# A minibinder against a Streptomyces histidine kinase/HSP90-like ATPase domain

The target was a Streptomyces protein containing a histidine kinase/HSP90-like ATPase domain, and the sequence used, possibly just one domain, was: MTSTLGWYPTRTPGGFILHLSATPEHLRAVRGLVEQTLTGAGADGDLTHAAKLVLSELCGNAVRACGDFVPLVAELEAEPGDGGRPEAVWVRLHDPQGGVRPRASAGRMDDPYAESGRGLALVELLAPGWDTTLTPVGKQIRCRVPLPGA

The starting design was a 94-residue minibinder: NKEELKELISIGNKILPKLIDLLDVAGKKKKVEKVVKYFKDMERNAKKAFKEIIKDSDDDDDELKDIFESVLKEMRKEFAKNVVKKLKKIDKKQ

The two are predicted to dock like this:
């Protein structure tokens, strides 16, 4: 397999670890990797889509905080349920900016100028209880995405 | 008391379908995100109202808290399911 510069996936049981440079092409491609991985694990389509949304939001917020091409580490891990079919997915994103958090607050409803990337509102809805852990070289945002409606 | 909690739950049950209707007419992810923010506001207001209900109660509120949290959790689950389905439809139009 030939690696694309700044795109280094490693398969894990039920998931992946992906080191990437946050280019527009890579951010689009990460959605495909999530789809491929969770479909292969037998995940429900809505769970798969929720995981794609959460990881996309985290990546977008990292680019807003750190700039284009920021080196990221994305991790995905399916949580097995009955019969081995995933009932939840762990989504983790490491970025190098340990002193700056993505803003969790959505723009106020009466603020017509709120930028679309201000909201971790989808993350808060889809992965309630998400948190952040500092690392020696940045921070990791960790989200458990349960099957929507479950 | 229990009567006040029932009224609060009734208000939430009326608001949730309206938020789902707003999702149905949202044509872009940004508009869906605005509806998600409305839901977050509803949750915040419901939690504030609940705190006032238990502040006025002279009884142990553990049962009332369990009921409130269960109802709010079920409302969140239903709303999240609708949001994901809507964004999935928007993505397919791309």
């Amino acid at each position: 397999m030939t690696s694309t510069l700044g795109w280094y996936p490693t398969r894990t049981p039920g998931g992946f670890i992906l080191h990437l440079s946050a280019t527009p092409e890579h951010l689009r491609a990460v959605r495909g990797l999530v789809e491929q991985t969770l479909t292969g694990a037998g995940a429900d389509g809505d769970l798969t889509h929720a995981a794609k949304l959460v990881l996309s939001e985290l990546c977008g917020n990292a680019v807003r905080a750190c700039g284009d091409f920021v080196p990221l580490v994305a991790e995905l891990e399916a949580e097995p349920g009955d019969g081995g079919r995933p009932e939840a997915v762990w989504v983790r994103l490491h970025d190098p900016q340990g002193g700056v958090r993505p803003r969790a607050s959505a723009g106020r409803m009466d603020d017509p100028y709120a930028e679309s990337g201000r909201g971790l509102a989808l993350v808060e809805l889809l992965a309630p209880g998400w948190d952040t852990t500092l690392t020696p070289v940045g921070k990791q945002i960790r989200c458990r995405v349960p099957l929507p409606g479950a | 008391n229990k009567e006040e909690l029932k009224e609060l739950i009734s208000i939430g049950n009326k608001i949730l379908p309206k938020l789902i209707d707003l999702l149905d007419v949202a044509g872009k992810k940004k508009k869906v995100e605005k509806v998600v923010k409305y839901f977050k506001d509803m949750e915040r207001n419901a939690k504030k109202a609940f705190k006032e209900i238990i502040k006025d109660s002279d009884d142990d509120d553990d049962e009332l808290k369990d009921i409130f949290e269960s109802v709010l959790k079920e409302m969140r689950k239903e709303f999240a399911k609708n949001v994901v389905k809507k964004l999935k439809k928007i993505d397919k139009k791309q």

The site combined a hydrophobic patch (target Leu53, Ala121, Leu122, Leu125 and Leu126) with polar edges (Arg31, Asp46, His49 and Glu57) and the C-terminal tail, Pro148 to Ala150. The binder covered it with helices 2 and 3.

All structures and binding outcomes here were computed, and none was measured. Each trial was made on, and compared with, the best design so far, called the template.

## Helix 3 across the site

Trial 1 combined A80E and V84I, and predicted binding was far weaker. Binder Ala80 had rested on target Leu125, and Val84 among Asp46, His49, Leu126 and Pro148. The variant had no reliable docked arrangement, so the cause is uncertain, but a carboxylate against leucine is costly and isoleucine may have needed more room.

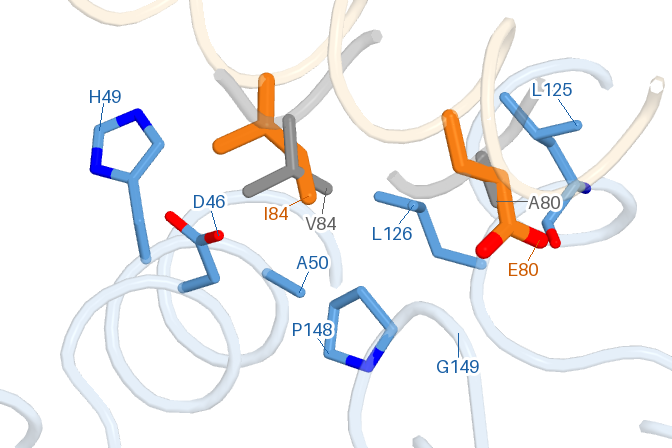
V84I and A80E near target Asp46, His49, Leu125 and Leu126, with old side chains gray, new ones orange and target residues blue. Throughout, dashed lines are the polar contacts of just the one model drawn; the description keeps to bonds found in a majority of the models.

With K77Y, A80I and D91Q in trial 2, computed binding went down sharply. Binder Lys77 had hydrogen-bonded to the backbone of target Ala150, while Asp91 had paired with Arg31 and hydrogen-bonded to His49. The complex could not be modelled with confidence; lost charges at either end or extra bulk at position 80 could have been responsible.

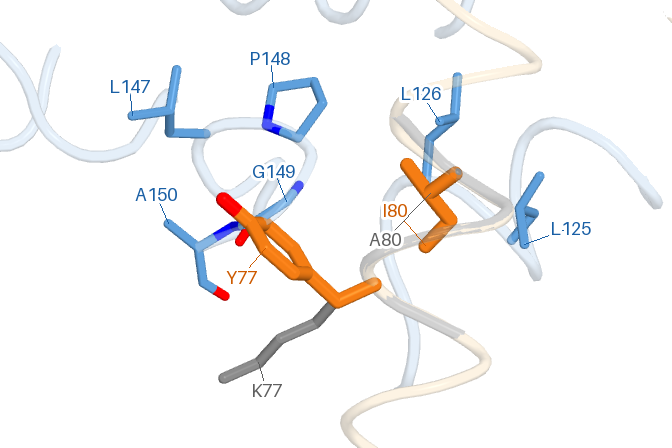
K77Y and A80I, overlaid on the template's pose, near target Leu125, Gly149 and Ala150.

Trial 3 brought V36M, V84R and K85N, and the predicted effect was strongly negative, again without a dependable placement. Binder Val36 had lain against target Ala121 and Leu125. Asparagine could not reproduce the Lys85 salt bridge to target Asp46, and arginine was probably awkward in the largely nonpolar space of Val84.

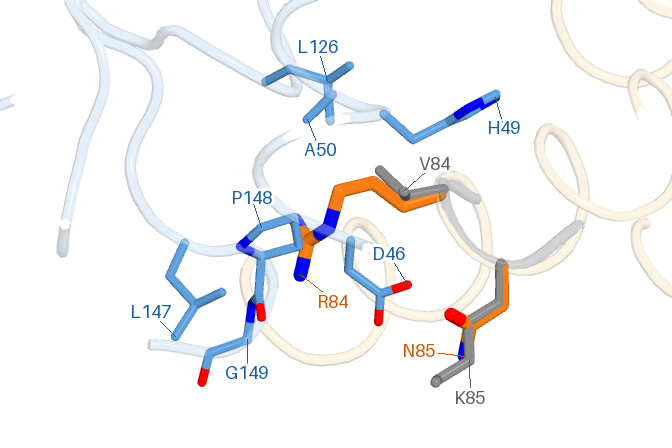
V84R and K85N, overlaid on the template's pose, near target Asp46, His49 and Leu126.

## The Leu125 patch and its borders

Trial 4 paired K40A with F79M, and the design was predicted to bind more tightly. Binder Lys40 had only grazed target Ser105 and Glu124, and the alanine just brushed Ala121. Met79 kept the phenylalanine's contact with Leu125. Elsewhere, binder Val36 gained target Leu122 as Leu87 lost it. Smaller or more pliable side chains may have let the helices settle, though neither change was tested alone. Both entered the template.

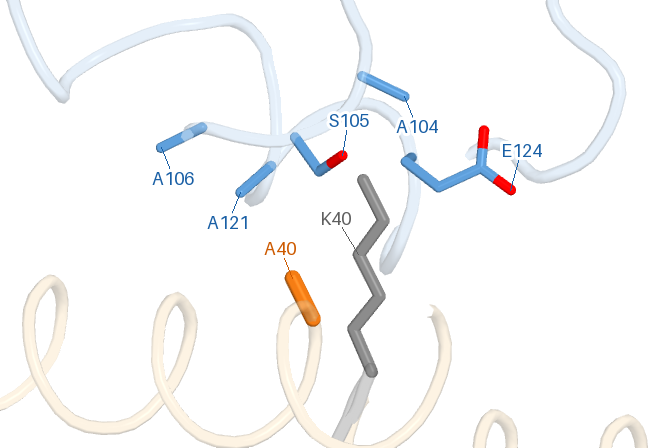
K40A beside target Ser105, Ala121 and Glu124.

After K77L and D91P in trial 5, predicted binding fell steeply, and the binder's position became uncertain. Leucine lacked the amine with which Lys77 could bond to the target's tail. Proline could not replace the Asp91 hydrogen bond to target His49, and may also have distorted helix 3.

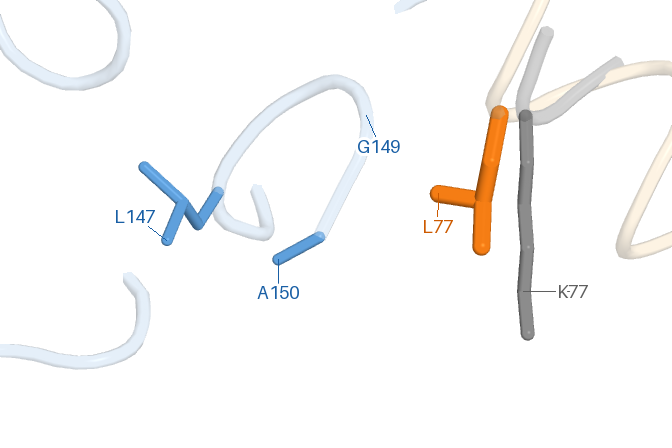
K77L beside target Leu147, Gly149 and Ala150.

Trial 6, with K77M, V84S and D91V, was expected to be a much weaker binder. No trustworthy complex emerged. The changes stripped the polar groups from positions 77 and 91, while serine offered little of the nonpolar surface that Val84 had presented to target Ala50, Leu126 and Pro148.

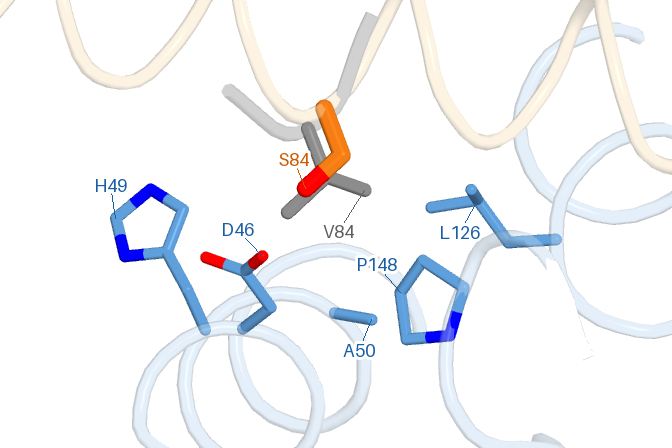
V84S, overlaid on the template's pose, among target Asp46, Ala50, Leu126 and Pro148.

In trial 7, F39T, V83I and K88R sent computed binding down a long way. Binder Phe39 had packed against target Leu125, which threonine hardly reached, and Val36 lost that leucine too. Ile83 still touched it. Arg88 kept the lysine's salt bridge to target Asp46 and reached Gly45. Thinner coverage of Leu125 seemed the likeliest cause.

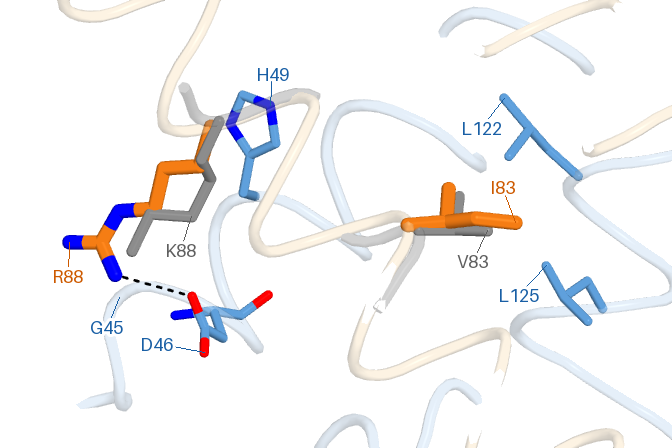
K88R and V83I with target Gly45, Asp46, His49, Leu122 and Leu125.

Trial 8 introduced K29M and K81G, and predicted binding was much weaker, with no convincing docked model. Binder Lys29, initially paired with target Glu57, made only a glancing contact in this template. Lys81 had leaned on target Gly149, so glycine removed that support and may have loosened the helix.

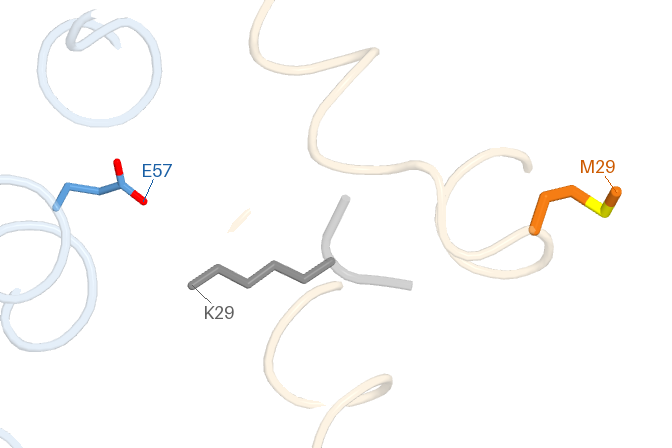
K29M, overlaid on the template's pose, near target Glu57.

## Around Asp46, His49 and Leu53

Trial 9 combined K29E, L87M and K88R, and computed binding went up. Binder position 29 traded a faint contact with target Glu57 for one with Arg31, a reasonable neighbour for glutamate. Met87 stayed on Leu53. Arg88 retained Asp46 and His49 and added Gly45, although binder Asp91 lost its hydrogen bond to His49. The credit could not be divided, but the result suggested that K88R had not been the problem in trial 7. All three changes were carried forward.

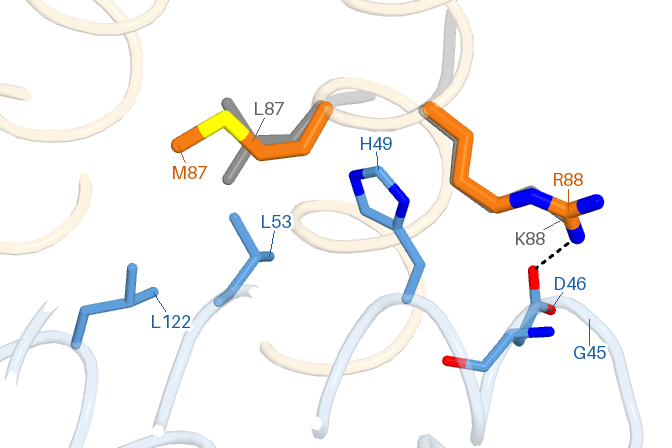
K88R and L87M with target Gly45, Asp46, His49 and Leu53.

The predicted effect of K77S and V84F in trial 10 was heavily negative, and the binder could not be placed reliably. Serine was probably too short to follow Lys77 to the target's tail, and a phenyl ring may have overfilled the space between target Asp46, Ala50, Leu126 and Pro148.

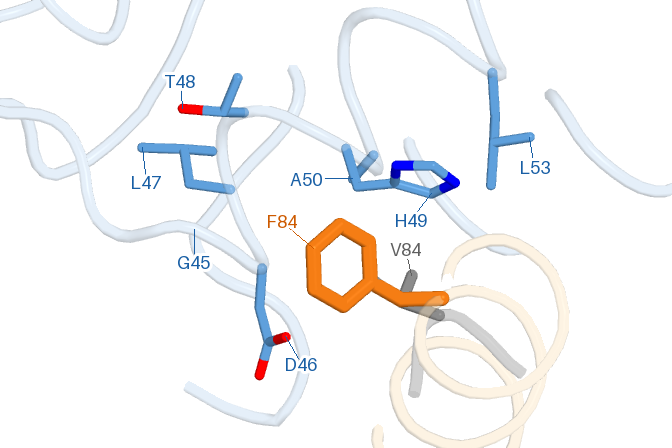
V84F, overlaid on the template's pose, near target Asp46, His49, Ala50 and Leu53.

Trial 11 made A80Y and M87Y, and the variant was predicted to bind far more weakly. Binder Ala80 had sat on target Leu125 and Met87 on Leu53. Without a credible complex the explanation remains a guess, but the bulky rings could have held helix 3 off the surface.

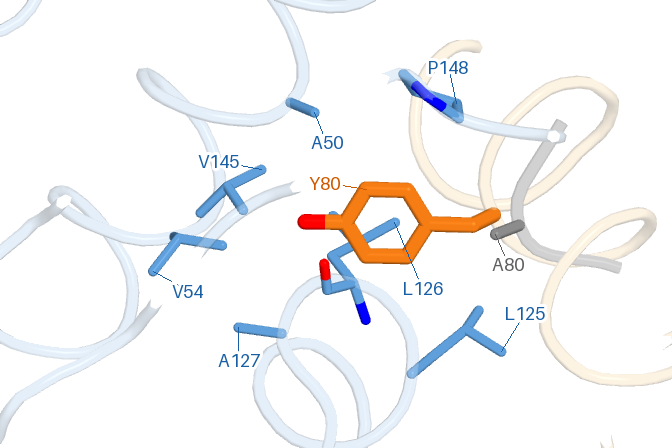
A80Y, overlaid on the template's pose, near target Leu125, Leu126 and Pro148.

## The Glu57 edge and the neighbouring leucines

With E33W and R88H in trial 12, predicted binding dropped substantially. Binder Glu33 had formed a salt bridge with target Arg118 while lying close to the like-charged Glu57. Tryptophan simply packed against Arg118, which binder Lys37 no longer touched. The shorter, mostly neutral His88 kept target His49 but lost Gly45 and the Asp46 salt bridge.

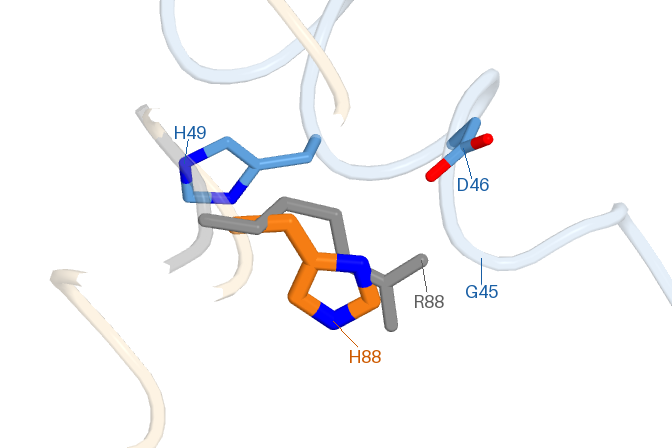
R88H with target Gly45, Asp46 and His49.

Trial 13, E33F with K47N, left computed binding about the same. Binder Phe33 lay against target Arg118 and Leu122, perhaps offsetting the lost salt bridge with packing and relief from Glu57. Lys37 again lost Arg118, and position 47 had no stable target contact in either form. Tolerance of a ring here pointed toward R88H as the liability in trial 12, although tryptophan is larger. The template was unchanged.

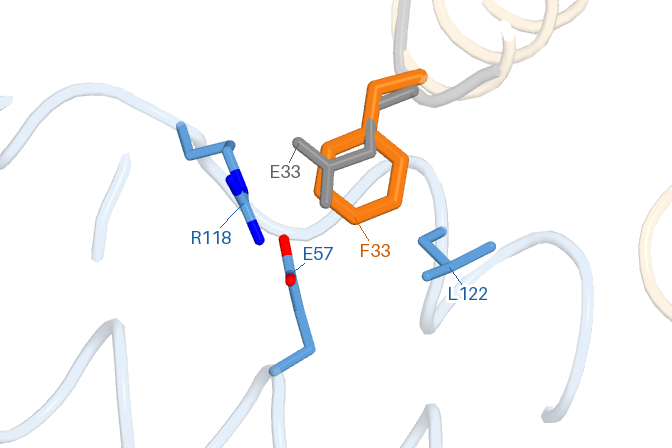
E33F with target Glu57, Arg118 and Leu122.

Trial 14 paired K77L with V83F and was expected to be a far weaker binder. Leu77 still touched target Gly149 and Ala150, without the backbone hydrogen bond. Phe83 extended beyond Leu125 to Leu53, Leu122 and Leu126, while binder Val36 lost Leu122. The broader contact did not rescue the design; the ring may have wedged helix 2 away, or the lysine may have been missed.

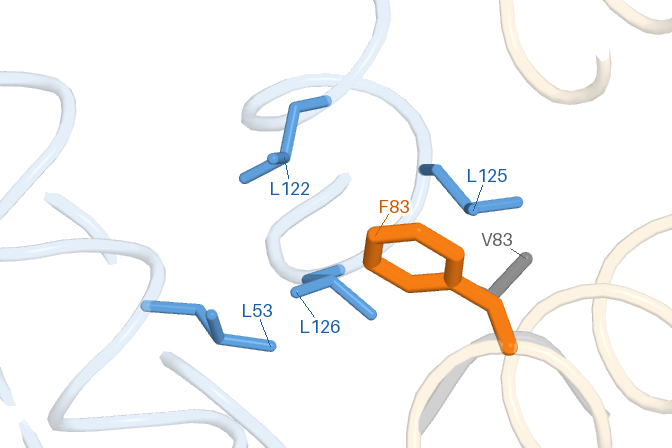
V83F among target Leu53, Leu122, Leu125 and Leu126.

E29L and M87I, in trial 15, also lowered computed binding greatly. Binder Leu29 gave up the light contact with target Arg31. Ile87 remained on Leu53, but Arg88 lost its packing against target Asp46, and Asp91 its packing against His49. A side chain branched near the backbone may have nudged this end of helix 3.

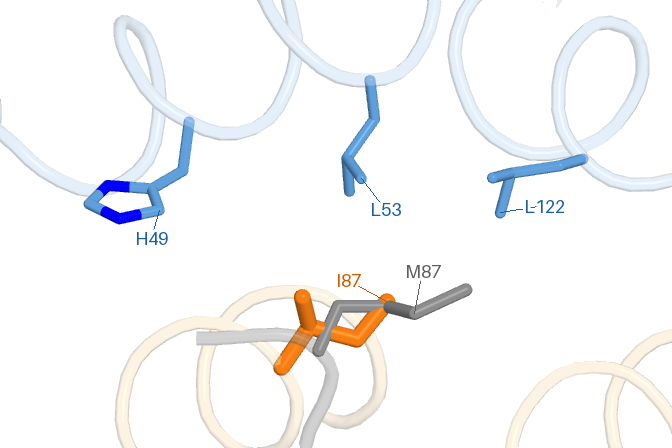
M87I with target His49, Leu53 and Leu122.

Trial 16 made E33R and E43V, and predicted binding was stronger. Binder position 33 gave up its pairing with target Arg118 and turned repulsion from Glu57 into a salt bridge. Lys37 lost Arg118 once more, and position 43 had no lasting target contact before or after. The charge reversal was the plausible source of the gain, though it was not isolated. Both changes joined the template.

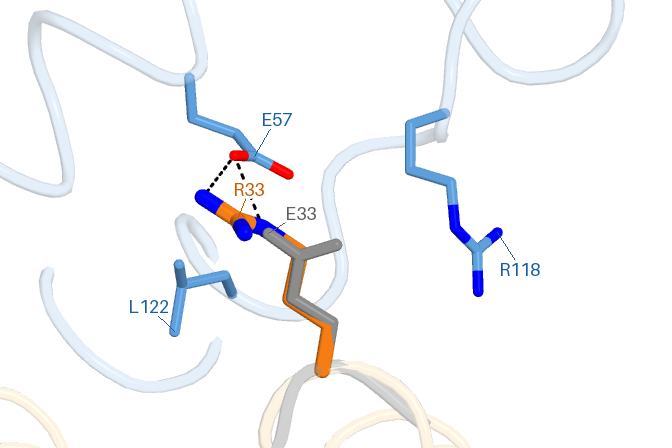
E33R with target Glu57, Arg118 and Leu122.

In trial 17, V25K and M79L made essentially no difference to predicted binding. Binder position 25, on helix 1, made no consistent target contact with either residue. Leu79 packed on target Leu125 as methionine had, suggesting that either aliphatic side chain served. The template was retained.

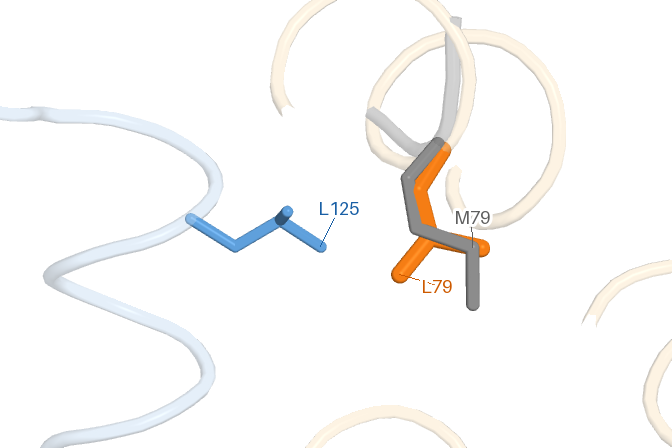
M79L against target Leu125.

## The complete interface

The best design came from trial 16 and carried K29E, E33R, K40A, E43V, F79M, L87M and K88R. It was predicted to bind far more tightly than the start, with a confidently modelled interface.

Its sequence was: NKEELKELISIGNKILPKLIDLLDVAGKEKKVRKVVKYFADMVRNAKKAFKEIIKDSDDDDDELKDIFESVLKEMRKEMAKNVVKKMRKIDKKQ

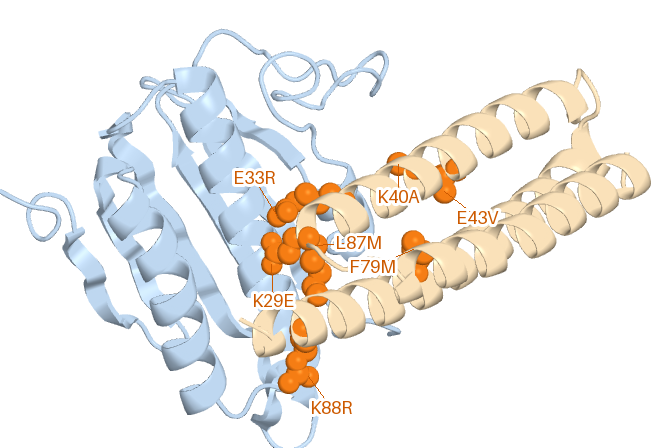
The whole final complex, with the target pale blue, the binder pale orange and side chains that differ from the start as orange spheres.

The predictions favored close nonpolar coverage of target Leu125 by binder Val36, Phe39, Ala80, Val83 and methionine or leucine at 79. Val36 also reached Ala121 and Leu122, Val84 fitted against Ala50, Leu126 and Pro148, and a flexible Met87 covered Leu53.

At the edges, they favored long, positive binder side chains: Arg33 for target Glu57, and Lys85 and Arg88 for Asp46. Binder Lys77 and Lys81 lay along the target's tail, Arg76 hydrogen-bonded to the Leu125 backbone and touched Pro128, and Asp91 rested on His49.

The predictions argued against enlarging binder positions 80 or 83, replacing Val84, Lys77 or Asp91, shrinking Phe39, putting tyrosine or isoleucine at 87, or losing the positive charge at 88. Because changes always came in groups, these cautions are inferences, firmest at 77, 80, 84 and 91, where several different replacements each accompanied a large predicted loss.